# An antibody Fv against a flatworm replication factor C domain protein

Our target is a replication factor C C-terminal domain-containing protein from Platyhelminthes, possibly a single domain of it: MVTSENVFKVCDEPHPMLVKQLLDECVKGQLSAAHKILRHLWTLGYSAEDILSILFRVLKNHPMEEYIKLEFLREVGLVHLRVAEGLGTHLQLAGLVARLCKVVLPGSAV

We begin with this antibody Fv: VH: QVQLQQSDAELVKPGASVKISCKASGYTFTDYEMHWAKQKPEQGLEWIGYIDPSIGGTKYNEKFKGKATLTADKSSSTAYMQLNSLTSEDSAVYFCKRNPLAHWGQGTTLTVSS VL: DIQMTQSPASLSVSVGETVTITCRASENIDDFLAWYQQKQGKSPQLLVYAAKYLADGVPSRFSGSGSGTQYSLKINSLQSEDFGSYYCQHYYQLPYTFGGGTRLEIK

Co-folded model of the target and the binder:
């Protein structure tokens, strides 16, 4: 007999759509909107390690121009290293978002 | 697996103090704020405050300043809330809760009775 | 302090019905809003965060919406396991505050 009680489990990761939205705002160069989403993530209490791990995973499969994706993967990886070495602060994540938004600005060089 | 195990129910006299514990496991204790909430019988949730276990920094709802003191012991991965000068208005269920969102302790029932 | 006004205080409804619970903030909370379900004798459990995102494992019959000061939780096609109490909470700025709750009773 199957019980009818639903168990709501919350994993340690943010909802993928919120992270996808963060990436979309970065691709559009919308710094203010991207920072608002980052503020949601950390006022919700996700660690820097949690945010970077899901961001990397979502980014690998996110539809975007290849050169932008490669630059985003590089930036996420570099910040992940700094956080893993104990430099994990909100400044590292805010700096990441700012650098991701800046990738879009030079993209007109093609 | 994240678990927050709270101390057992307390029955205490008015004017006493009580210290409720919240032992964390399944995650890195110092990476997350520990929040506390009060629920009076039949409803009514109130946010009490939080502690950042890494630095011991606290923030309190103004209503609970002087009533509640939040501490944490990194070595045992345990957060504590001390409630002072107890009255019948302090009778409630008290929860610890890790941010983010959904990891709540099972609750500790406090009954203040003569 | 931001006050959260939640309505209705209680509802008595049948399985299969659709329910909307509302929560009004006294000032803009910019989608920094969560919804919780609490079964009697249990801890609250997260349903929705950031106004509209379902927590992992929450059935799709739940949805959150709203912006600014006005927010709603909708439950489509109620199931027997959905009865209990529901609370909103803002986390826009300290102190965080909860709505007064909605008791959902299933006929």
């Amino acid at each position: 007999m199957v019980t009818s009680e639903n168990v709501f489990k919350v994993c340690d990761e943010p909802h993928p759509m919120l992270v996808k939205q963060l990436l979309d705002e970065c691709v559009k160069g919308q710094l203010s909107a991207a920072h608002k989403i980052l503020r949601h993530l950390w006022t919700l209490g996700y660690s820097a390690e949690d945010i970077l791990s899901i961001l990397f995973r979502v980014l690998k499969n996110h539809p975007m121009e290849e050169y932008i994706k490669l630059e985003f993967l590089r930036e996420v990886g570099l910040v992940h290293l700094r956080v893993a070495e104990g430099l994990g602060t909100h400044l590292q994540l805010a700096g990441l978002v700012a650098r991701l938004c800046k990738v879009v600005l030079p993209g007109s060089a093609v | 697996q994240v678990q927050l195990q709270q101390s057992d129910a307390e029955l205490v006299k008015p004017g006493a103090s009580v210290k409720i514990s919240c032992k964390a496991s399944g995650y890195t204790f110092t990476d997350y704020e520990m929040h506390w909430a009060k629920q009076k019988p039949e409803q009514g949730l109130e946010w009490i405050g939080y502690i950042d276990p890494s630095i011991g920094g606290t923030k309190y709802n103004e209503k609970f300043k002087g009533k509640a003191t939040l501490t944490a012991d990194k070595s045992s991965s345990t957060a504590y809330m001390q409630l002072n000068s107890l009255t019948s208005e302090d009778s409630a269920v008290y929860f610890c809760k890790r941010n983010p969102l959904a990891h709540w302790g099972q609750g500790t029932t406090l009954t203040v009775s003569s | 302090d931001i006050q959260m006004t939640q309505s209705p205080a209680s509802l008595s409804v049948s399985v299969g019905e659709t329910v909307t619970i509302t929560c009004r903030a006294s000032e803009n909370i910019d989608d920094f809003l969560a919804w919780y379900q609490q079964k009697q004798g249990k801890s609250p459990q997260l349903l929705v965060y950031a106004a509209k995102y379902l927590a992992d494992g929450v059935p799709s019959r739940f949805s959150g919406s709203g912006s600014g000061t006005q927010y709603s939780l909708k439950i489509n096609s109620l199931q027997s396991e959905d009865f209990g109490s529901y609370y909103c909470q803002h986390y826009y700025q300290l102190p965080y505050t909860f709505g007064g709750g909605t008791r959902l009773e299933i006929k």

The site centers on the target's helical stretch from Lys36 to Leu44, the loop from Gly45 to Ser47, and a second segment around Asp12 and His15. Antibody residues carry H: or L: for the heavy or light chain, target residues have no prefix, and each chain is numbered sequentially. Every structure and binding effect here is computed, not measured.

## The helix face and CDR-H3

We start with tyrosine in place of L:Phe32, which rests on Arg39 and His40, and tryptophan in place of L:Tyr91, which lies against Thr43 and Leu44. The calculation strongly disfavors this mutant, so the starting design remains the current lead. No reliable binding geometry emerges. The larger rings may crowd the helix, but we cannot blame either alone.

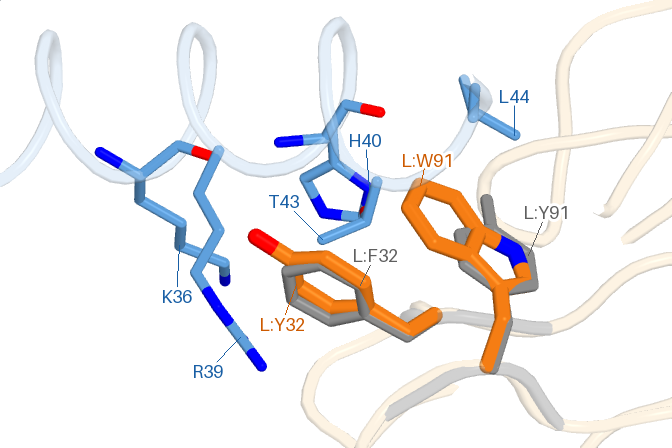
Tyrosine at L:32 and tryptophan at L:91 are overlaid on the earlier pose near Lys36, Arg39, His40, Thr43 and Leu44, with old side chains gray, new ones orange and target residues blue. Dashes in these pictures mark polar contacts in a single prediction; some don't hold up in repeat predictions, and the text doesn't count them.

Next comes histidine in place of H:Asn99, which touches Leu44. The mutant underperforms in silico and is dropped. Its placement is uncertain, so the contacts offer no explanation.

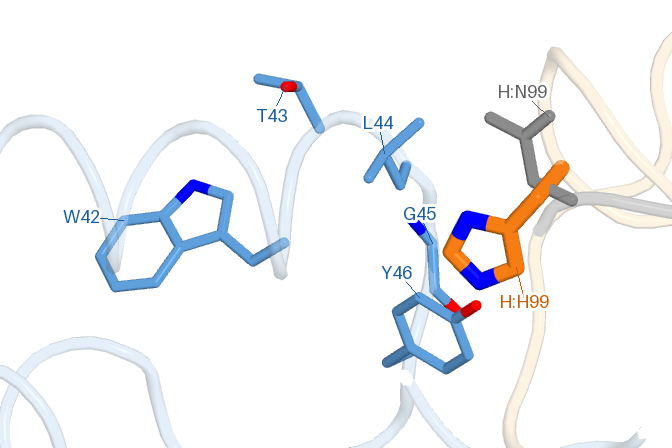
Histidine at H:99 is overlaid on the earlier pose beside Trp42 through Tyr46.

## CDR-L2 and the segment around Asp12

Now consider lysine in place of L:Ala55, which only grazes Val10. This mutant is predicted to bind more tightly and becomes the current lead. The lysine forms a salt bridge with Asp12, while the antibody shifts, giving up framework contacts with Phe8 and the contact between H:Asn99 and Leu44. Pairing opposite charges plausibly outweighs those losses.

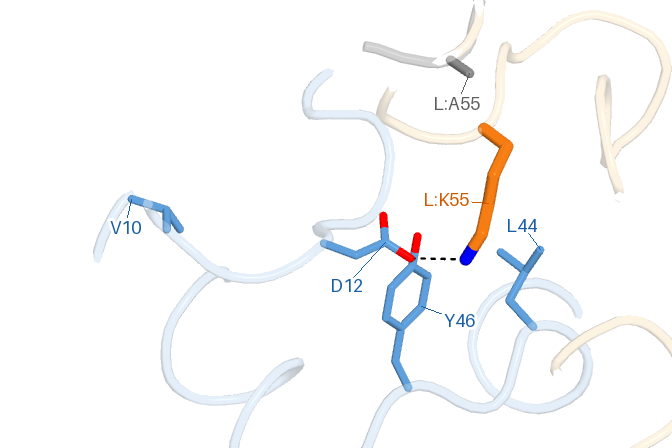
Lysine at L:55 appears with Val10, Asp12, Leu44 and Tyr46.

## Around the end of the helix

Take leucine in place of H:Ala102, which scarcely reaches Leu44. Predicted binding is essentially unchanged, and the current lead stays. The leucine settles against Leu44 and Tyr46, yet that extra contact brings no clear benefit.

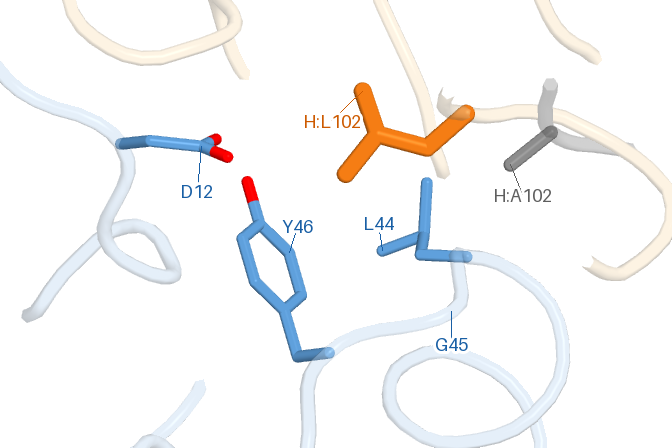
Leucine at H:102 appears with Asp12, Leu44, Gly45 and Tyr46.

Now pair that same swap with alanine in place of H:Leu101, which leans on Leu44. The calculation favors the pair, and both carry forward. H:Ala101 only brushes Leu44, while H:Leu102 covers Leu44, Gly45 and Tyr46. L:Tyr49 also reaches Tyr46, although L:Asp56 comes near the like-charged Glu13. Since leucine alone is neutral, trimming H:101 makes the difference here, perhaps by letting the loop seat better.

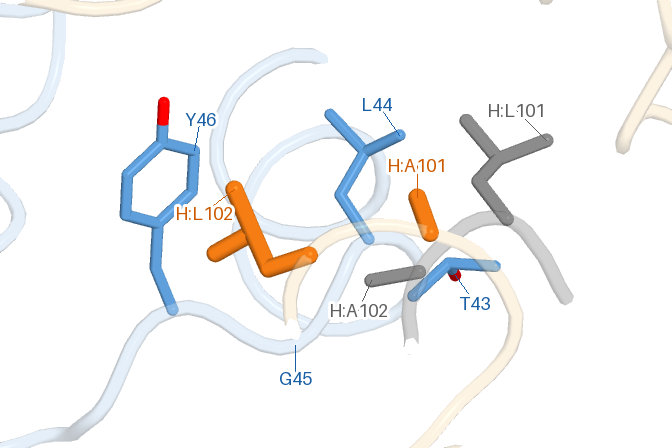
Alanine at H:101 and leucine at H:102 appear with Thr43 through Tyr46.

The next mutant has glutamine in place of H:Arg98, which hydrogen-bonds to the Gly45 backbone, and asparagine in place of L:Tyr91, which now hydrogen-bonds to His40 and contacts His40, Thr43 and Leu44. It is predicted to bind far more weakly and is set aside. No dependable pose remains. Both shorter side chains may fall short of their partners, though their effects cannot be separated.

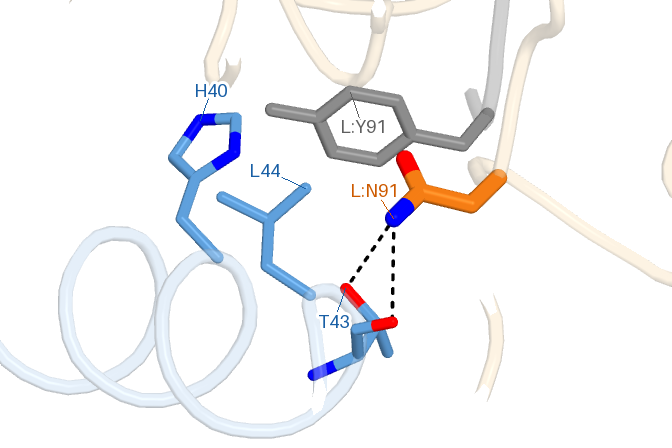
Asparagine at L:91 appears with His40, Thr43 and Leu44.

What about alanine in place of H:Pro100, which sits against Thr43 and Leu44? This mutant outperforms in silico and takes over as the current lead. The alanine stays against Thr43 and makes a backbone-to-backbone hydrogen bond with it, while H:Leu102 loses its packing against Leu44. Proline restricts the backbone and has no amide hydrogen, so removing it probably helps the two main chains pair.

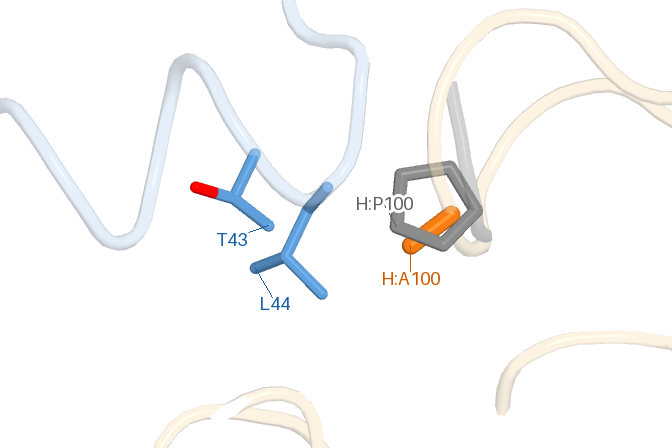
Alanine at H:100 appears with Thr43 and Leu44.

We turn to aspartate in place of H:Asn99, which now hydrogen-bonds to the Trp42 backbone and touches Gly45, together with methionine in place of L:Leu54, which skims His15. The calculation disfavors this mutant, and neither swap is kept. The methionine remains marginal, and the aspartate retains Gly45 but loses the hydrogen bond. A carboxylate cannot donate to a backbone carbonyl, a plausible cause that this pair does not isolate.

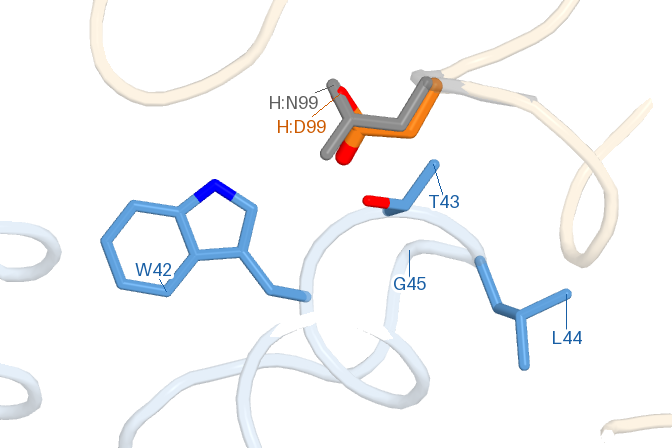
Aspartate at H:99 appears with Trp42 through Gly45.

## Along the helix and its flanks

Here is arginine in place of L:Phe32, whose ring lies across Lys36, Arg39 and His40. The mutant underperforms badly in silico and is discarded. It cannot be placed reliably, but a positive charge would probably be repelled by this basic patch, and the ring's packing would be lost.

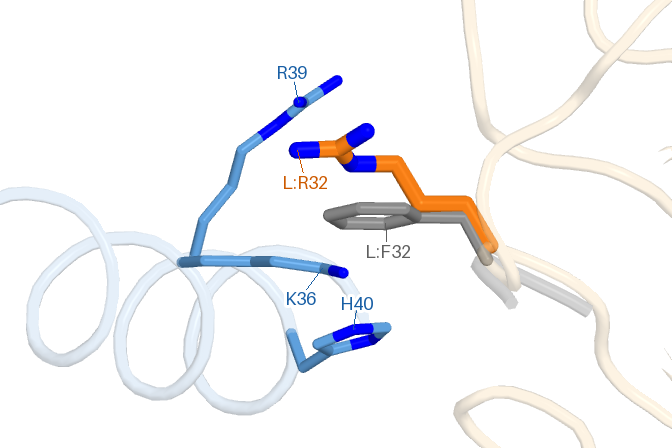
Arginine at L:32 is overlaid on the earlier pose near Lys36, Arg39 and His40.

Next we have glycine in place of H:Ala101, which touches Leu44 and shares a backbone hydrogen bond with it, plus tyrosine in place of L:Leu54, at the fringe of His15. The calculation shows no real preference, so the current lead holds. Glycine largely lets go of Leu44, while H:Ala100 picks it up and the tyrosine meets His15. Gains and losses may cancel.

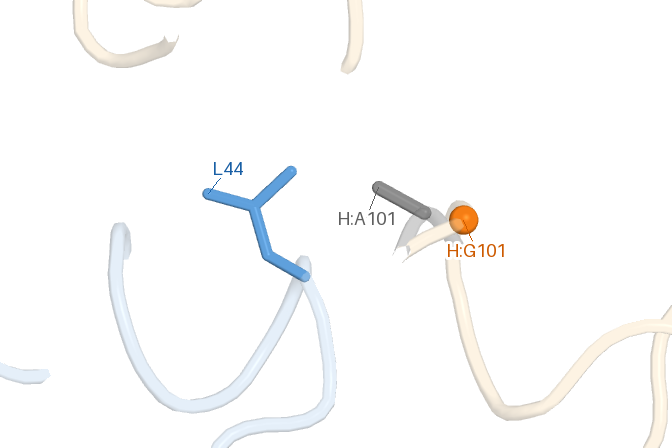
Glycine at H:101 appears with Leu44.

Over in CDR-H1, we put serine in place of H:Asp31, which has only glancing contact with Trp42 and Thr89. Predicted binding stays about level, and the swap is not adopted. Serine is just as peripheral, suggesting that this charge matters little.

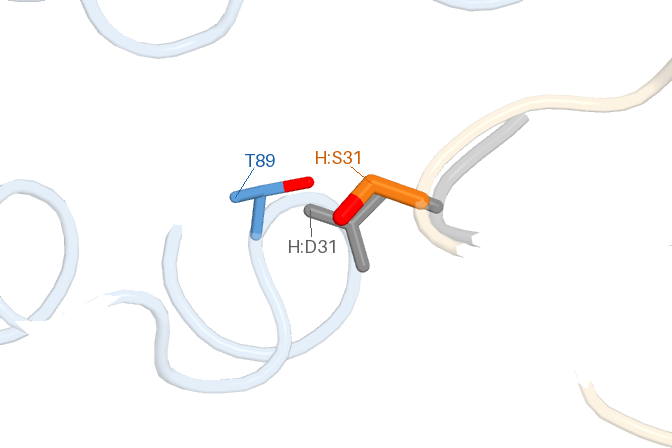
Serine at H:31 appears with Thr89.

Now try serine in place of H:Leu102, which lies against Gly45 and Tyr46 and hydrogen-bonds to Leu44, backbone to backbone. The mutant is predicted to bind much more weakly, so leucine stays. Serine keeps only a faint touch on Leu44, and neighboring H:Ala101 loses its backbone bond too. The leucine's hydrophobic packing may be what holds this loop in register.

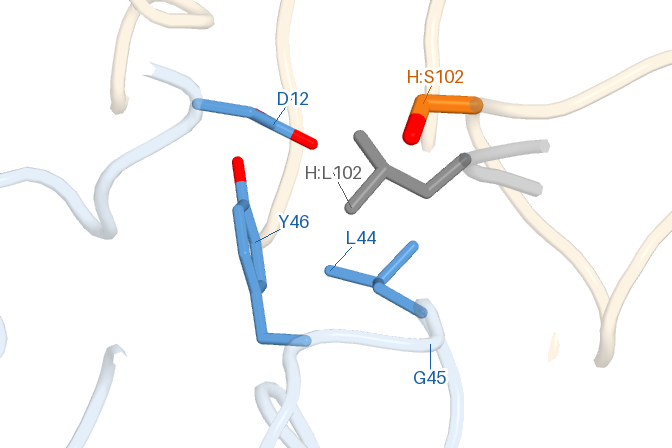
Serine at H:102 appears with Asp12, Leu44, Gly45 and Tyr46.

On the light chain, consider tyrosine in place of L:Asp31, which hardly contacts His40, with arginine in place of L:Ala50, which sits directly against it. The pair is heavily disfavored by the calculation and is dropped. With no trustworthy pose, we can only suspect that added bulk and a more positive charge suit this basic surface poorly.

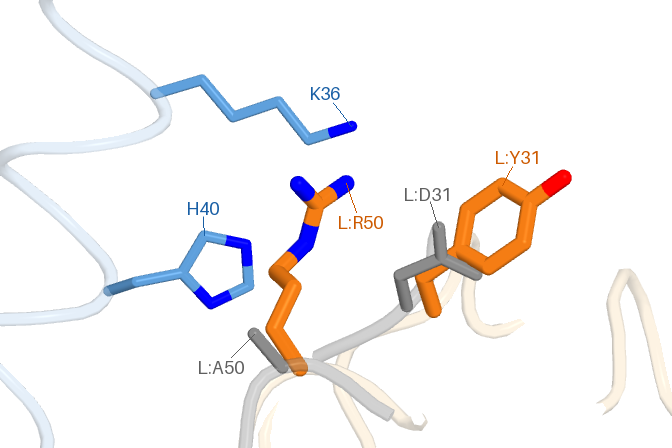
Tyrosine at L:31 and arginine at L:50 are overlaid on the earlier pose near Lys36 and His40.

## The CDR-H3 contact surface

We return to histidine in place of H:Asn99, now that the asparagine bonds to the Trp42 backbone and touches Gly45. The mutant performs about as well in silico as the current lead, which stays. Histidine preserves both interactions and adds packing against Trp42, while H:Arg98 reaches Ser47. Like asparagine, it can donate a hydrogen bond, and the remodeled loop may accommodate a ring that the starting loop did not.

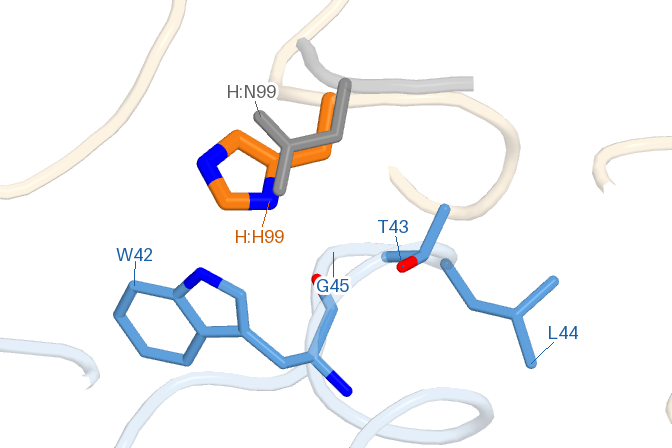
Histidine at H:99 appears with Trp42 through Gly45.

Then comes tryptophan in place of H:Ala101, the residue touching Leu44 and bonded to its backbone. This mutant is predicted to bind far more weakly and is set aside. Both interactions survive, but L:Tyr96 loses contact with Thr43. That hardly explains so large a drop, though crowding would fit the earlier gain from trimming leucine here.

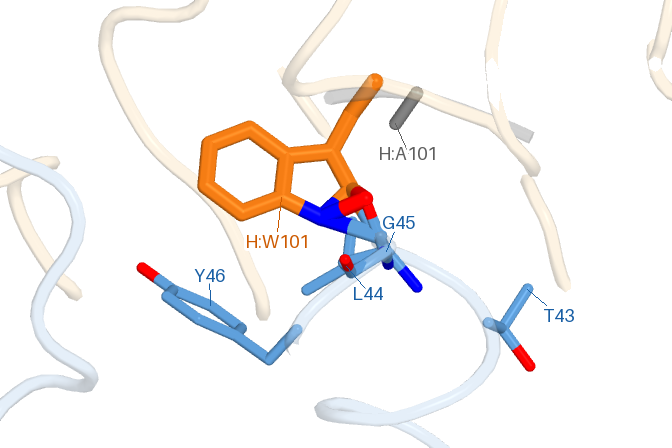
Tryptophan at H:101 appears with Thr43 through Tyr46.

Now take phenylalanine in place of H:His103, which hydrogen-bonds to Asp12. The calculation is largely indifferent, and histidine is retained. Phenylalanine merely brushes Asp12 and Gly45, so the lost bond seems dispensable.

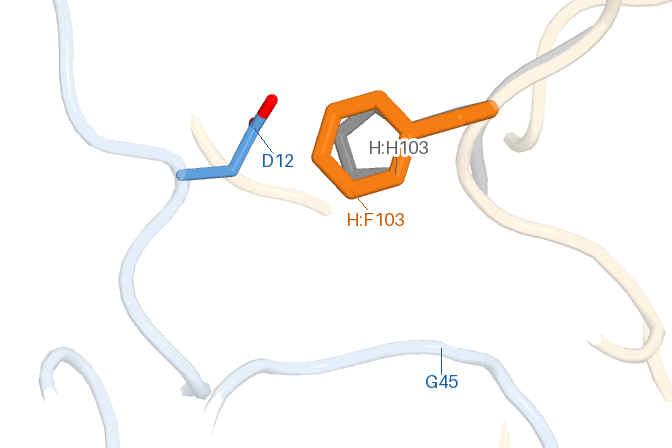
Phenylalanine at H:103 appears with Asp12 and Gly45.

## The whole interface

The best design overall carries lysine at L:55, alanine at H:100 and H:101, and leucine at H:102: VH: QVQLQQSDAELVKPGASVKISCKASGYTFTDYEMHWAKQKPEQGLEWIGYIDPSIGGTKYNEKFKGKATLTADKSSSTAYMQLNSLTSEDSAVYFCKRNAALHWGQGTTLTVSS VL: DIQMTQSPASLSVSVGETVTITCRASENIDDFLAWYQQKQGKSPQLLVYAAKYLKDGVPSRFSGSGSGTQYSLKINSLQSEDFGSYYCQHYYQLPYTFGGGTRLEIK

It far outperforms the starting antibody in silico, and its interface is predicted with confidence.

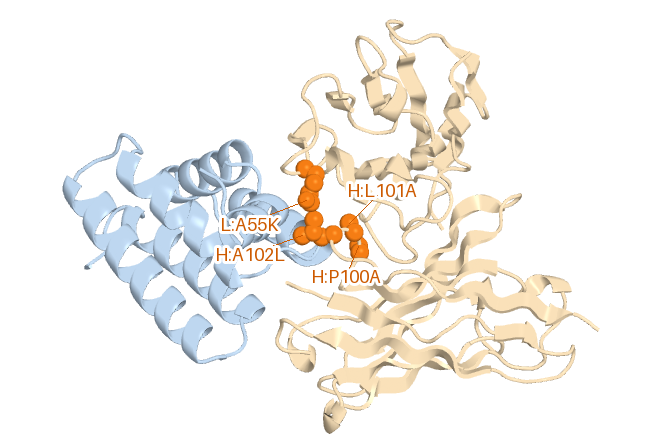
The final complex shows the target in pale blue and the antibody in pale orange, with changed side chains as orange spheres.

So what does this target want? The predictions favor a CDR-H3 that hydrogen-bonds to the target backbone from Trp42 to Gly45. That means a donor such as asparagine at H:99, alanine over proline at H:100, a small residue at H:101 and a hydrophobic leucine at H:102. On the light chain, they favor phenylalanine at L:32 and lysine at L:55, which first pairs with Asp12 and in the final model bonds to the Cys11 backbone. H:Arg98, L:Tyr91 and a small L:Ala50 also look worth keeping, though that evidence comes from paired swaps.

H:31 and H:103 appear more forgiving. The predictions argue against bulk at H:101, a small polar residue at H:102 and, less certainly, an acid at H:99. They also discourage larger or positively charged side chains facing Lys36, Arg39 and His40.